# Antibody Fv mutants against a YCII-related domain

The target was a YCII-related domain-containing protein from Micrococcales.

Target sequence: MPDYVAHLTVAAVPDDETRAGMADALGALRDDAPPGFTGPGVVVFDLRGEAPDQATAERVARAHAAEVLDGWPHEVEVEVLGG

Starting Fv, numbered sequentially along each chain: VH: EVQLVESGGGLVQPGGSLRLSCAASGFLLRFYYMNWVRQAPGKGLEWVGEIKIKARGYTTHYAESVKGRFTISRDDSKNSLYLQMNSLKTEDTAVYYCARFNKRFFYSYHRGQLIDPWGQGTTVTVSS VL: DIVMTQTPLSLSVTPGQPASISCKSSQSLLNEYGRIRLNWVLQKPGQSPQRLIYEASKRDSGVPDRFSGSGSGTDFTLKISRVEAEDVGVYYCMQYLSDITFGQGTKLEIK

Predicted structure:
């Protein structure tokens, strides 16, 4: 089953504790440290998962983001990696 | 480092009330649905109920055996979960656990998300 | 409510021999995204329960390879290829599609 990468852009993130909790609850990728703010209250999280195709990956990633980030404005961009 | 610690168990008479607490550490409670599970002496696990997150209106669901008598609440600012038990019966005698069950719809390689932590339990005895 | 039925309720196994535990649900545990909402949970003597298997077949970190889960729809199996003394305890299947329901438990004993 191919991997996918999702880029979640989240707005209205009020502080570092909330950003760290979001990263944990989302399962965001961490190389060295969680991603920093890219603008006032804005963070981009990277997720990785498995899905058979692009449409499924988008549906799964959006459902996951909606569950964790309900109440925060967010955008989801998904790329299925070659498998 | 993820921990759940229950407290508030004890001996109480039938018809009495008791309030259990569950302190969470190592994660932000506000992002997770939380559950209570109980186990009567020598018996299996029985789900008691669930409380959702603020974004879902903190809605609750209960097992039929406790509906109307038990109330789950949470204080996300204190990272704490509560179980208010009223009109207690002898069949409510059990070890009570708080637990976080991962119900999310994704594949993830981050290990922290795959944990279903359980507390150590607190004992409630309902006896004359 | 989804009813979970485990068999057997008790199992006595010679060390080194295989064990198999069955769990049946009253309805399919497949969600709308094709994910199976079934866990296997072990409670060792004197301990809190802990998850072994999630999504029917995926082992938690630190769970030995001798544990395997399988199943489709309503029929699920936990297998231990070679039972060891440390495997004793009560095994529960747990559905999490609609609320939470546990099976009755299967007590695994040595000999």

All structures were generated by a model, and all binding effects were predicted from them rather than measured.

## Polar contacts and the CDR-H3 loop

The first mutant, VH Tyr32→Met/Tyr33→Arg/Gln113→Asn with VL Tyr33→Glu, was predicted to bind far worse than the starting design. The original VH residues had hydrogen-bonded to target Asp24, Glu67 and the Gly27 backbone, respectively, while VL Tyr33 lay against target Arg59, Val60 and Ala63. The mutant could not be placed reliably, so its contacts were unknown. The starting design remained the running best.

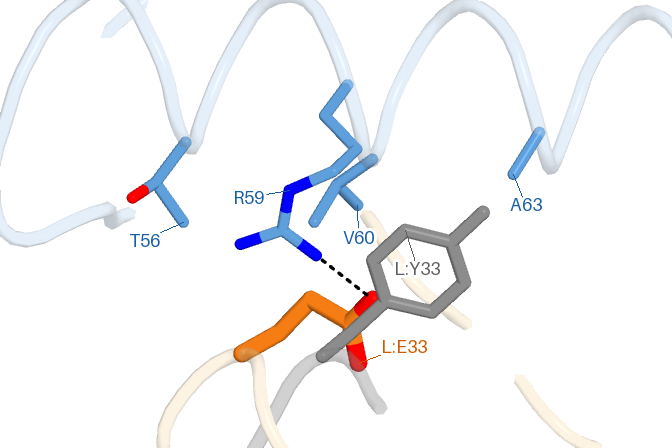
VL Tyr33→Glu beside target Arg59, Val60 and Ala63, with the old side chain in gray, the new one in orange and target residues in blue. Throughout, dashed lines are the polar contacts of just the one model drawn; the description keeps to bonds found in a majority of the models.

Computed binding went down with VH Phe105→Tyr/Phe106→Trp/Tyr109→Asp. VH Trp106 kept the contact with target His64 and also reached Gly49, Val60 and Ala61. However, VH Asp109 lacked the tyrosine's hydrogen bond to target Asp3 and only grazed Arg48. Losing that ring, and adding a negative charge near Asp3, may have outweighed the gains. The mutant was set aside.

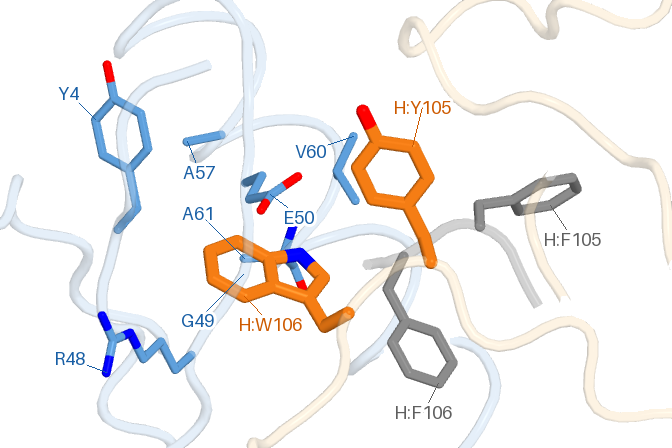
VH Phe105→Tyr/Phe106→Trp with target Gly49, Val60 and Ala61.

VH Arg104→Asp/Phe106→Ser had a strongly negative predicted effect and was dropped. Both original side chains had rested against target His64, and the arginine also met Val68. Shorter replacements may have covered this helix less well, but the model gave no dependable arrangement in which to check.

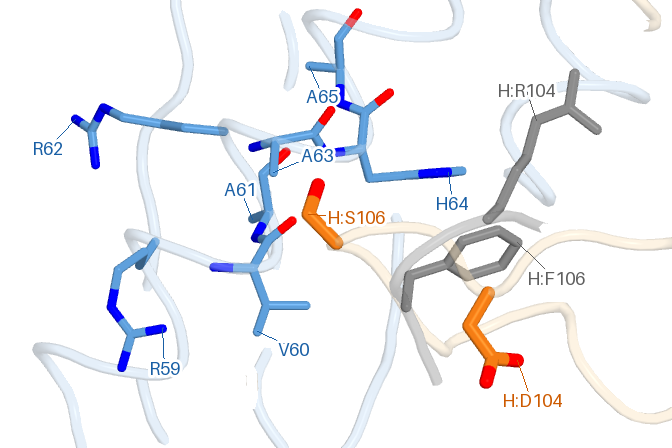
VH Arg104→Asp/Phe106→Ser laid onto the earlier design's pose, with target Arg59 through Ala65.

## CDR-H1 and the surrounding loops

For VH Leu28→Tyr/Tyr107→Lys, predicted affinity decreased sharply. VH Leu28 had sat against target Glu17 and Gly21, whereas VH Tyr107 only brushed target Arg48 and Gly49. The new binding geometry was uncertain, leaving the loss unexplained, and neither mutation was kept.

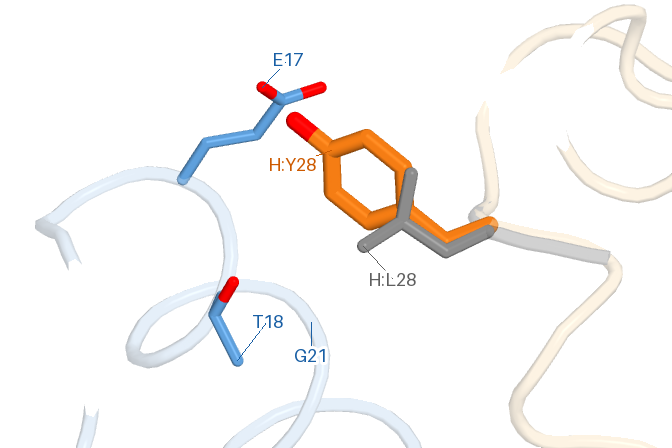
VH Leu28→Tyr near target Glu17, Thr18 and Gly21.

VH Arg30→Phe/Phe31→Ile with VL Arg35→Asp was far less likely to bind, by the model, and was discarded. Both arginines had made only marginal contact, but VH Phe31 had covered a largely nonpolar patch of target Gly21, Met22, Ala25 and Trp72. Removing its flat ring was a plausible cause, although the mutant had no reliable placement.

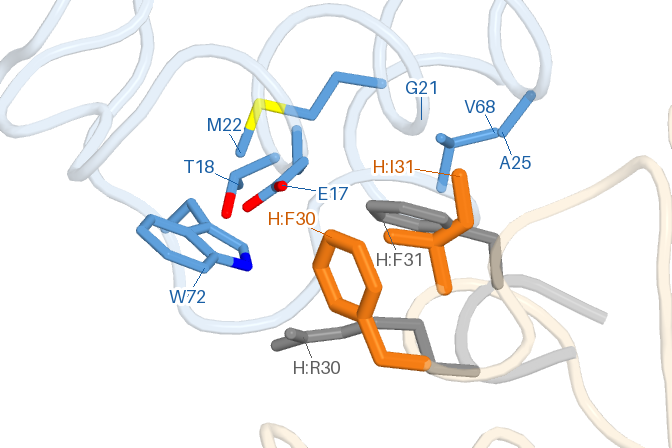
VH Arg30→Phe/Phe31→Ile with target Gly21, Met22, Ala25 and Trp72.

The mutant VH Phe27→Leu/Leu28→Phe/Tyr107→Leu was predicted to bind worse. VH Phe28 met target Glu17 and Gly21 as the leucine had, and the other mutated positions stayed on the fringe of the interface. The contacts did not explain the decline, and the running best was unchanged.

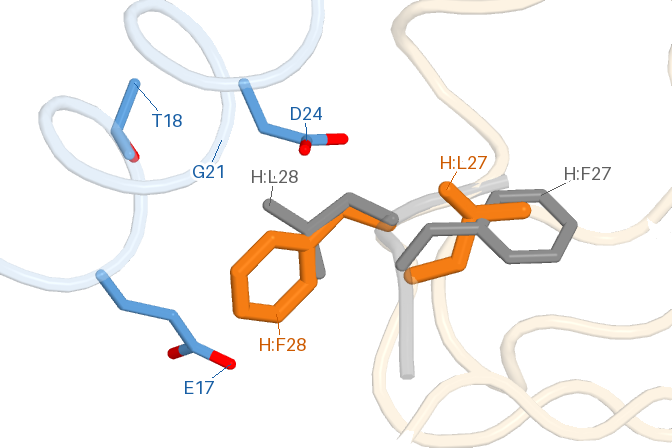
VH Phe27→Leu/Leu28→Phe beside target Glu17, Gly21 and Asp24.

With VH Phe27→Tyr/Phe106→Arg/Ser108→Lys, computed binding went down steeply. VH Phe106 had leaned on target His64, while VH Ser108 skimmed target Gly27 and Arg48. A lysine near that arginine might have been repelled, but the modelled complex was too uncertain to show this. The mutations were not retained.

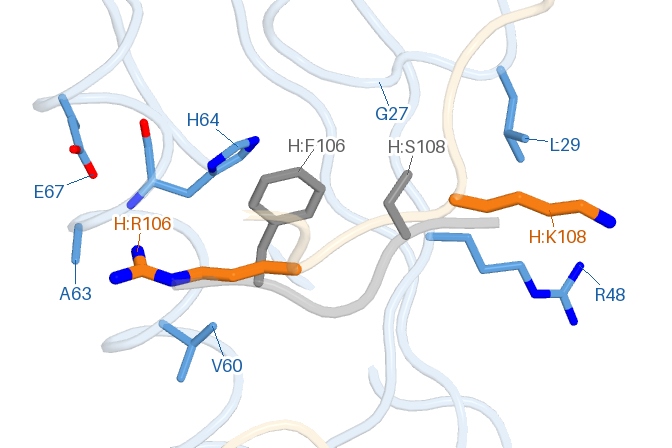
VH Phe106→Arg/Ser108→Lys with target Gly27, Arg48 and His64.

The predicted effect of VH Tyr32→Asp/Ile53→Arg/Phe106→Asn/Tyr109→Lys was strongly negative, and the mutant was rejected. VH Tyr32 and Tyr109 had hydrogen-bonded to target Asp24 and Asp3, respectively. No trustworthy pose emerged. The removal of several aromatic surfaces at once, and a new carboxylate near target Asp24, were possible causes.

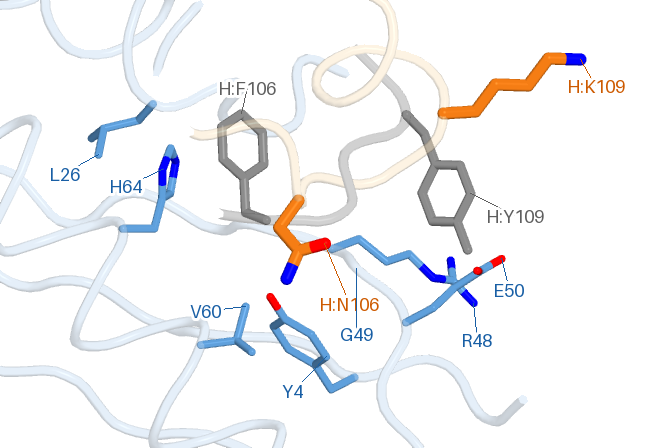
VH Phe106→Asn/Tyr109→Lys laid onto the earlier design's pose, with target Arg48, Glu50 and His64.

Predicted affinity decreased greatly for VH Phe31→Tyr/Tyr33→Glu/Phe105→Leu/Tyr109→Phe. The mutations added a hydroxyl at VH 31, which had faced the nonpolar patch around target Met22, and removed the one at VH 109, which had bonded to target Asp3. Either could have mattered, but the model found no convincing placement. The starting design stayed the running best.

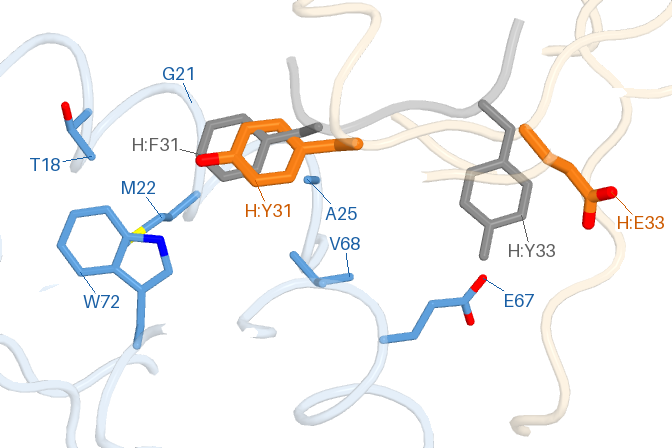
VH Phe31→Tyr/Tyr33→Glu with target Met22, Ala25, Glu67 and Trp72.

VH Phe31→Ile/Ala55→Val/Phe106→Met with VL Tyr33→Thr was predicted to bind much worse and was not kept. It removed the rings that had met target Trp72, His64 and Val60, and enlarged the small side chain beside target Asp70. Its contacts could not be assigned, but the outcome again fitted a preference for phenylalanine at VH 31.

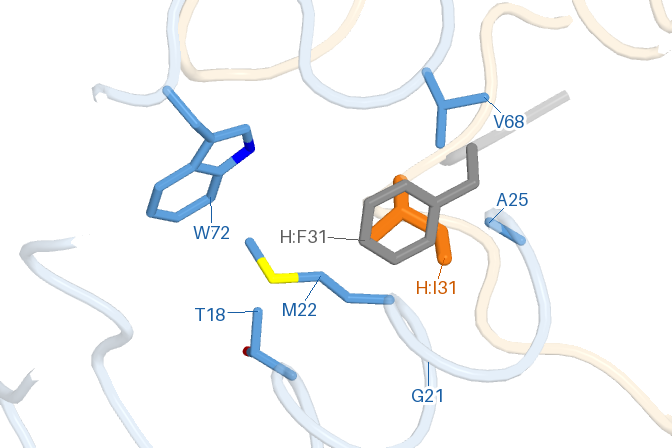
VH Phe31→Ile among target Gly21, Met22, Val68 and Trp72.

## The CDR-H3 segment near target Arg48

Computed binding went far down for VH Phe31→Ser/Ser108→Asp/Tyr109→Phe with VL Tyr33→Ala. Serine offered little surface for the patch around target Met22, phenylalanine had no hydroxyl for target Asp3, and alanine lacked the ring that had met target Arg59. Without a credible pose, these explanations remained inferences. The mutant was dropped.

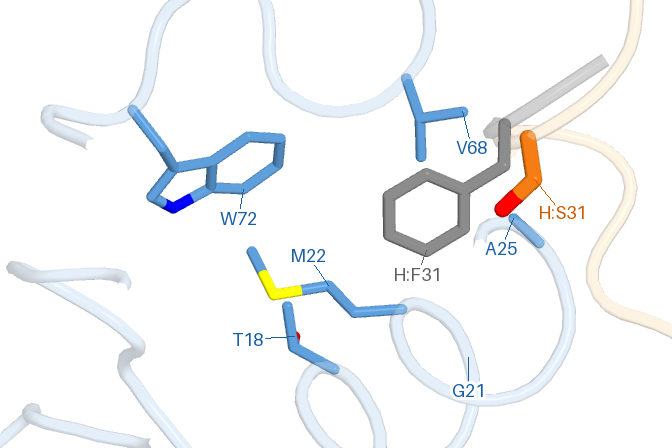
VH Phe31→Ser laid onto the earlier design's pose, with target Met22, Ala25 and Trp72.

For VH Lys54→Arg/Ser108→Val/His110→Asn/Arg111→Tyr, predicted affinity increased greatly. In CDR-H2, VH Lys54 had made no lasting contact, whereas the arginine formed a salt bridge with target Asp70 and hydrogen-bonded to its backbone. Arginine's broad guanidinium group is well suited to such paired interactions. In CDR-H3, glancing contacts became firmer, with VH Val108 against target Leu47 and VH Asn110 against target Gly27 and Leu29. VH Tyr111, like its predecessor, had no stable target partner.

Elsewhere, VH Arg100 gained a salt bridge with target Asp24, and VH Ala55 and Arg56 reached target Glu67, although VH Leu28 left target Gly21. Better charge pairing and nonpolar contact probably both contributed, but no mutation was tested alone. The whole set was carried forward as the running best.

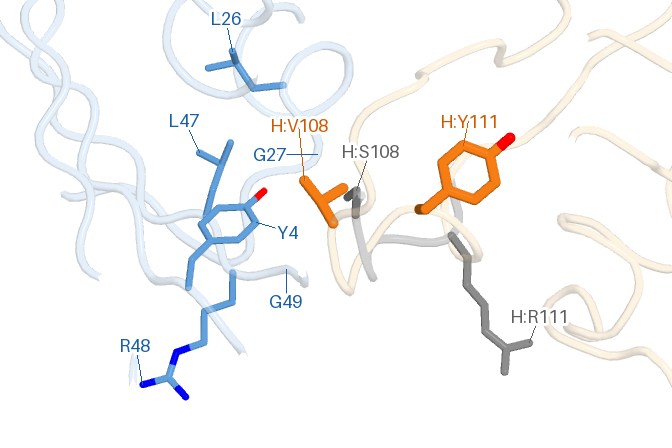
VH Ser108→Val/Arg111→Tyr with target Gly27, Leu47 and Arg48.

VH Val108→Trp/Tyr109→Ser with VL Gly34→Tyr left computed binding about the same. VH Trp108 reached a broad, mostly nonpolar surface that included target Tyr4, Ala6, Val60 and Val78. VH Ser109, however, lost the tyrosine's hydrogen bonds to target Asp3 and the Arg48 backbone, and salt bridges to target Asp24 and Glu50 disappeared elsewhere. VL Tyr34 made no persistent contact. Gains and losses apparently cancelled, and the running best stood.

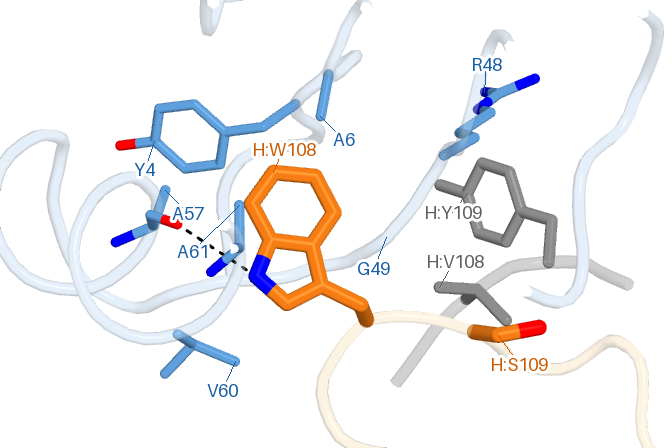
VH Val108→Trp/Tyr109→Ser with target Tyr4, Ala6, Arg48 and Val60.

By the model, VH Val108→Ser/Tyr109→Phe with VL Leu97→Tyr was less likely to bind. VH Ser108 gave up the contact with target Leu47, and VH Phe109 kept none of the tyrosine's interactions. The backbone hydrogen bond between VH Tyr107 and target Tyr4 also vanished, while VL 97 remained unengaged. This suggested that the CDR-H3 segment had loosened from the target's strands. The mutations were not adopted.

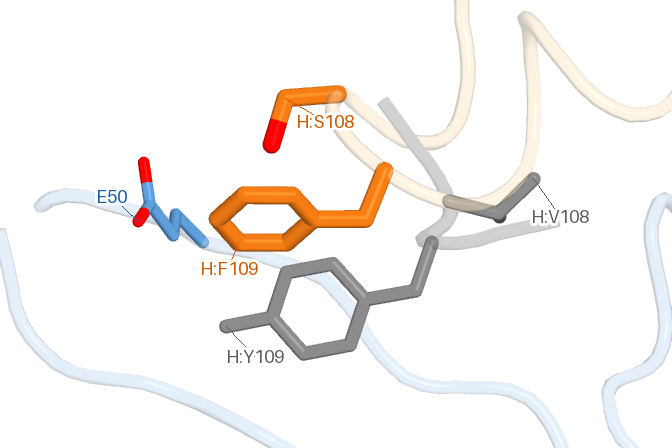
VH Val108→Ser/Tyr109→Phe near target Glu50, with the old binder laid onto the new pose.

## The flanks of CDR-H3 and the contacts with target Glu67

VH Phe101→Ile/Arg104→Pro had a positive predicted effect and became the running best. In the preceding running best, VH Arg104 had hydrogen-bonded to the backbone of target Asp24 and Ala25. Proline lost those bonds, and VH 101 had no consistent contact before or after, so the contacts did not explain the gain. Proline restricts the backbone and may have favored a suitable loop shape.

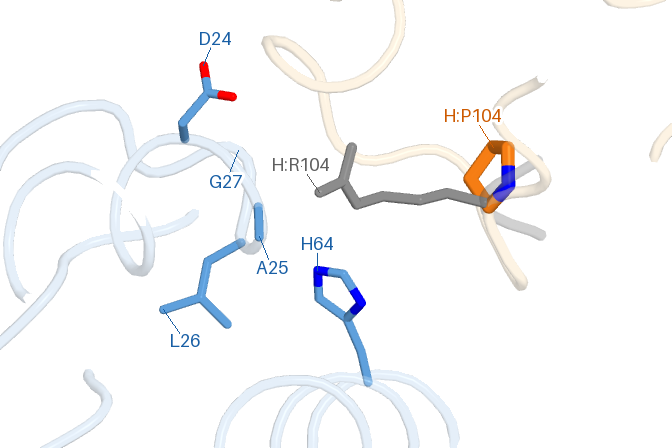
VH Arg104→Pro beside target Asp24, Ala25 and His64.

VH Asn102→Leu/Gly112→Ser was predicted to bind far worse and was not kept. Neither position engaged the target steadily in either design. New contacts elsewhere, from VH Tyr111 to target Gly27 and from VL Tyr33 to target Thr56, did not account for the loss. Glycine and asparagine tolerate unusual backbone angles, so replacing them may have strained the loop.

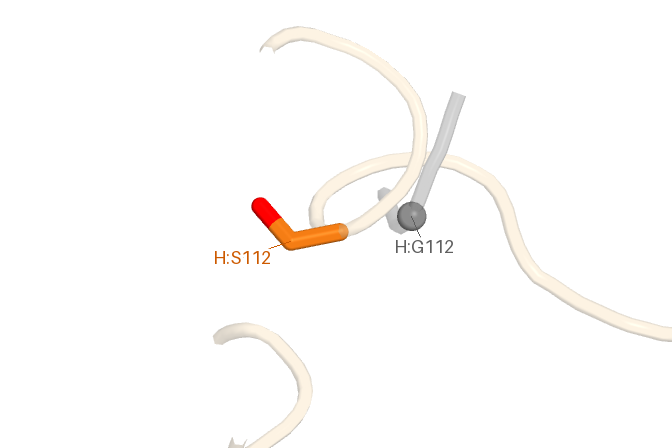
VH Gly112→Ser, with no target residue close enough to be drawn.

With VH Tyr33→Asp/Arg56→Lys/Phe106→Pro, computed binding went up. Yet each mutated position lost interactions: VH 33 its hydrogen bond to target Glu67, VH 56 its salt bridge with the same residue, and VH 106 its contacts with target Tyr4 and Val60. The hydrogen bond from VH Tyr32 to target Asp24 was among further losses. In exchange, VH Tyr107 reached target Met1 and VH Tyr111 reached target Arg48. The contacts alone did not explain the gain, though the added proline may have helped to position these tyrosines. All three mutations were retained.

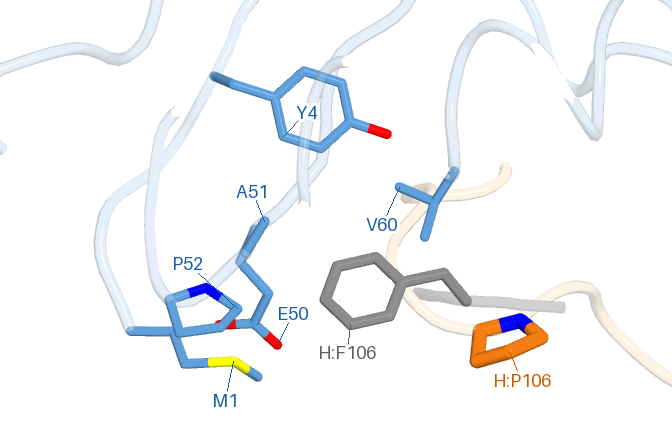
VH Phe106→Pro with target Met1, Tyr4, Glu50 and Val60.

## The whole interface

That mutant was the best design overall and was predicted to bind far better than the start. It carried VH Tyr33→Asp/Lys54→Arg/Arg56→Lys/Phe101→Ile/Arg104→Pro/Phe106→Pro/Ser108→Val/His110→Asn/Arg111→Tyr with an unchanged VL, and its interface was modelled with confidence.

Final Fv: VH: EVQLVESGGGLVQPGGSLRLSCAASGFLLRFYDMNWVRQAPGKGLEWVGEIKIRAKGYTTHYAESVKGRFTISRDDSKNSLYLQMNSLKTEDTAVYYCARINKPFPYVYNYGQLIDPWGQGTTVTVSS VL: DIVMTQTPLSLSVTPGQPASISCKSSQSLLNEYGRIRLNWVLQKPGQSPQRLIYEASKRDSGVPDRFSGSGSGTDFTLKISRVEAEDVGVYYCMQYLSDITFGQGTKLEIK

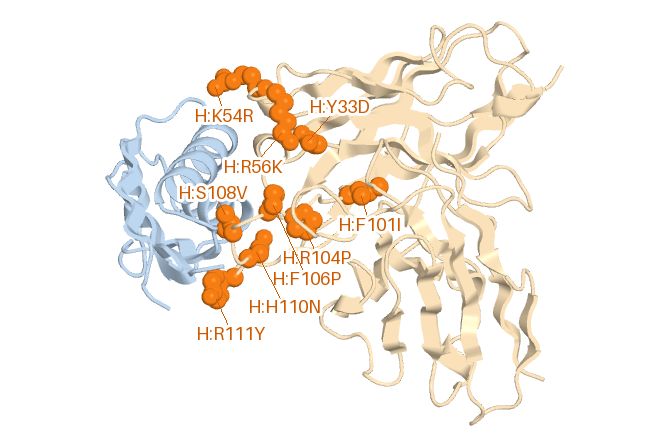
The whole final complex, with the target in pale blue, the binder in pale orange and side chains that differ from the start as orange spheres.

On the target's helices and the adjoining loop, the predictions favored phenylalanine at VH 31, covering target Gly21, Met22, Ala25, Val68 and Trp72, with VH Leu28 and Tyr32 alongside. They also favored arginine at VH 54 to pair with target Asp70, supported by VH Arg30 and the small VH Ala55.

Along the target's strands, they favored a tyrosine-rich CDR-H3. VH Tyr109 hydrogen-bonded to target Asp3, and the backbones of VH Tyr107, Tyr109 and Tyr111 paired with those of target Glu50, Arg48 and the loop residue Gly27, respectively. Nonpolar VH Phe105 and Val108 both lay against target His64 in the final model. Prolines at VH 104 and 106 accompanied predicted gains, possibly through loop shape.

The predictions argued against replacing VH Phe31, removing VH Tyr109 without compensating contacts, placing a charge at VH 108, or changing VH Asn102 and Gly112 together. Because every mutant combined several mutations, each of these preferences remained an inference.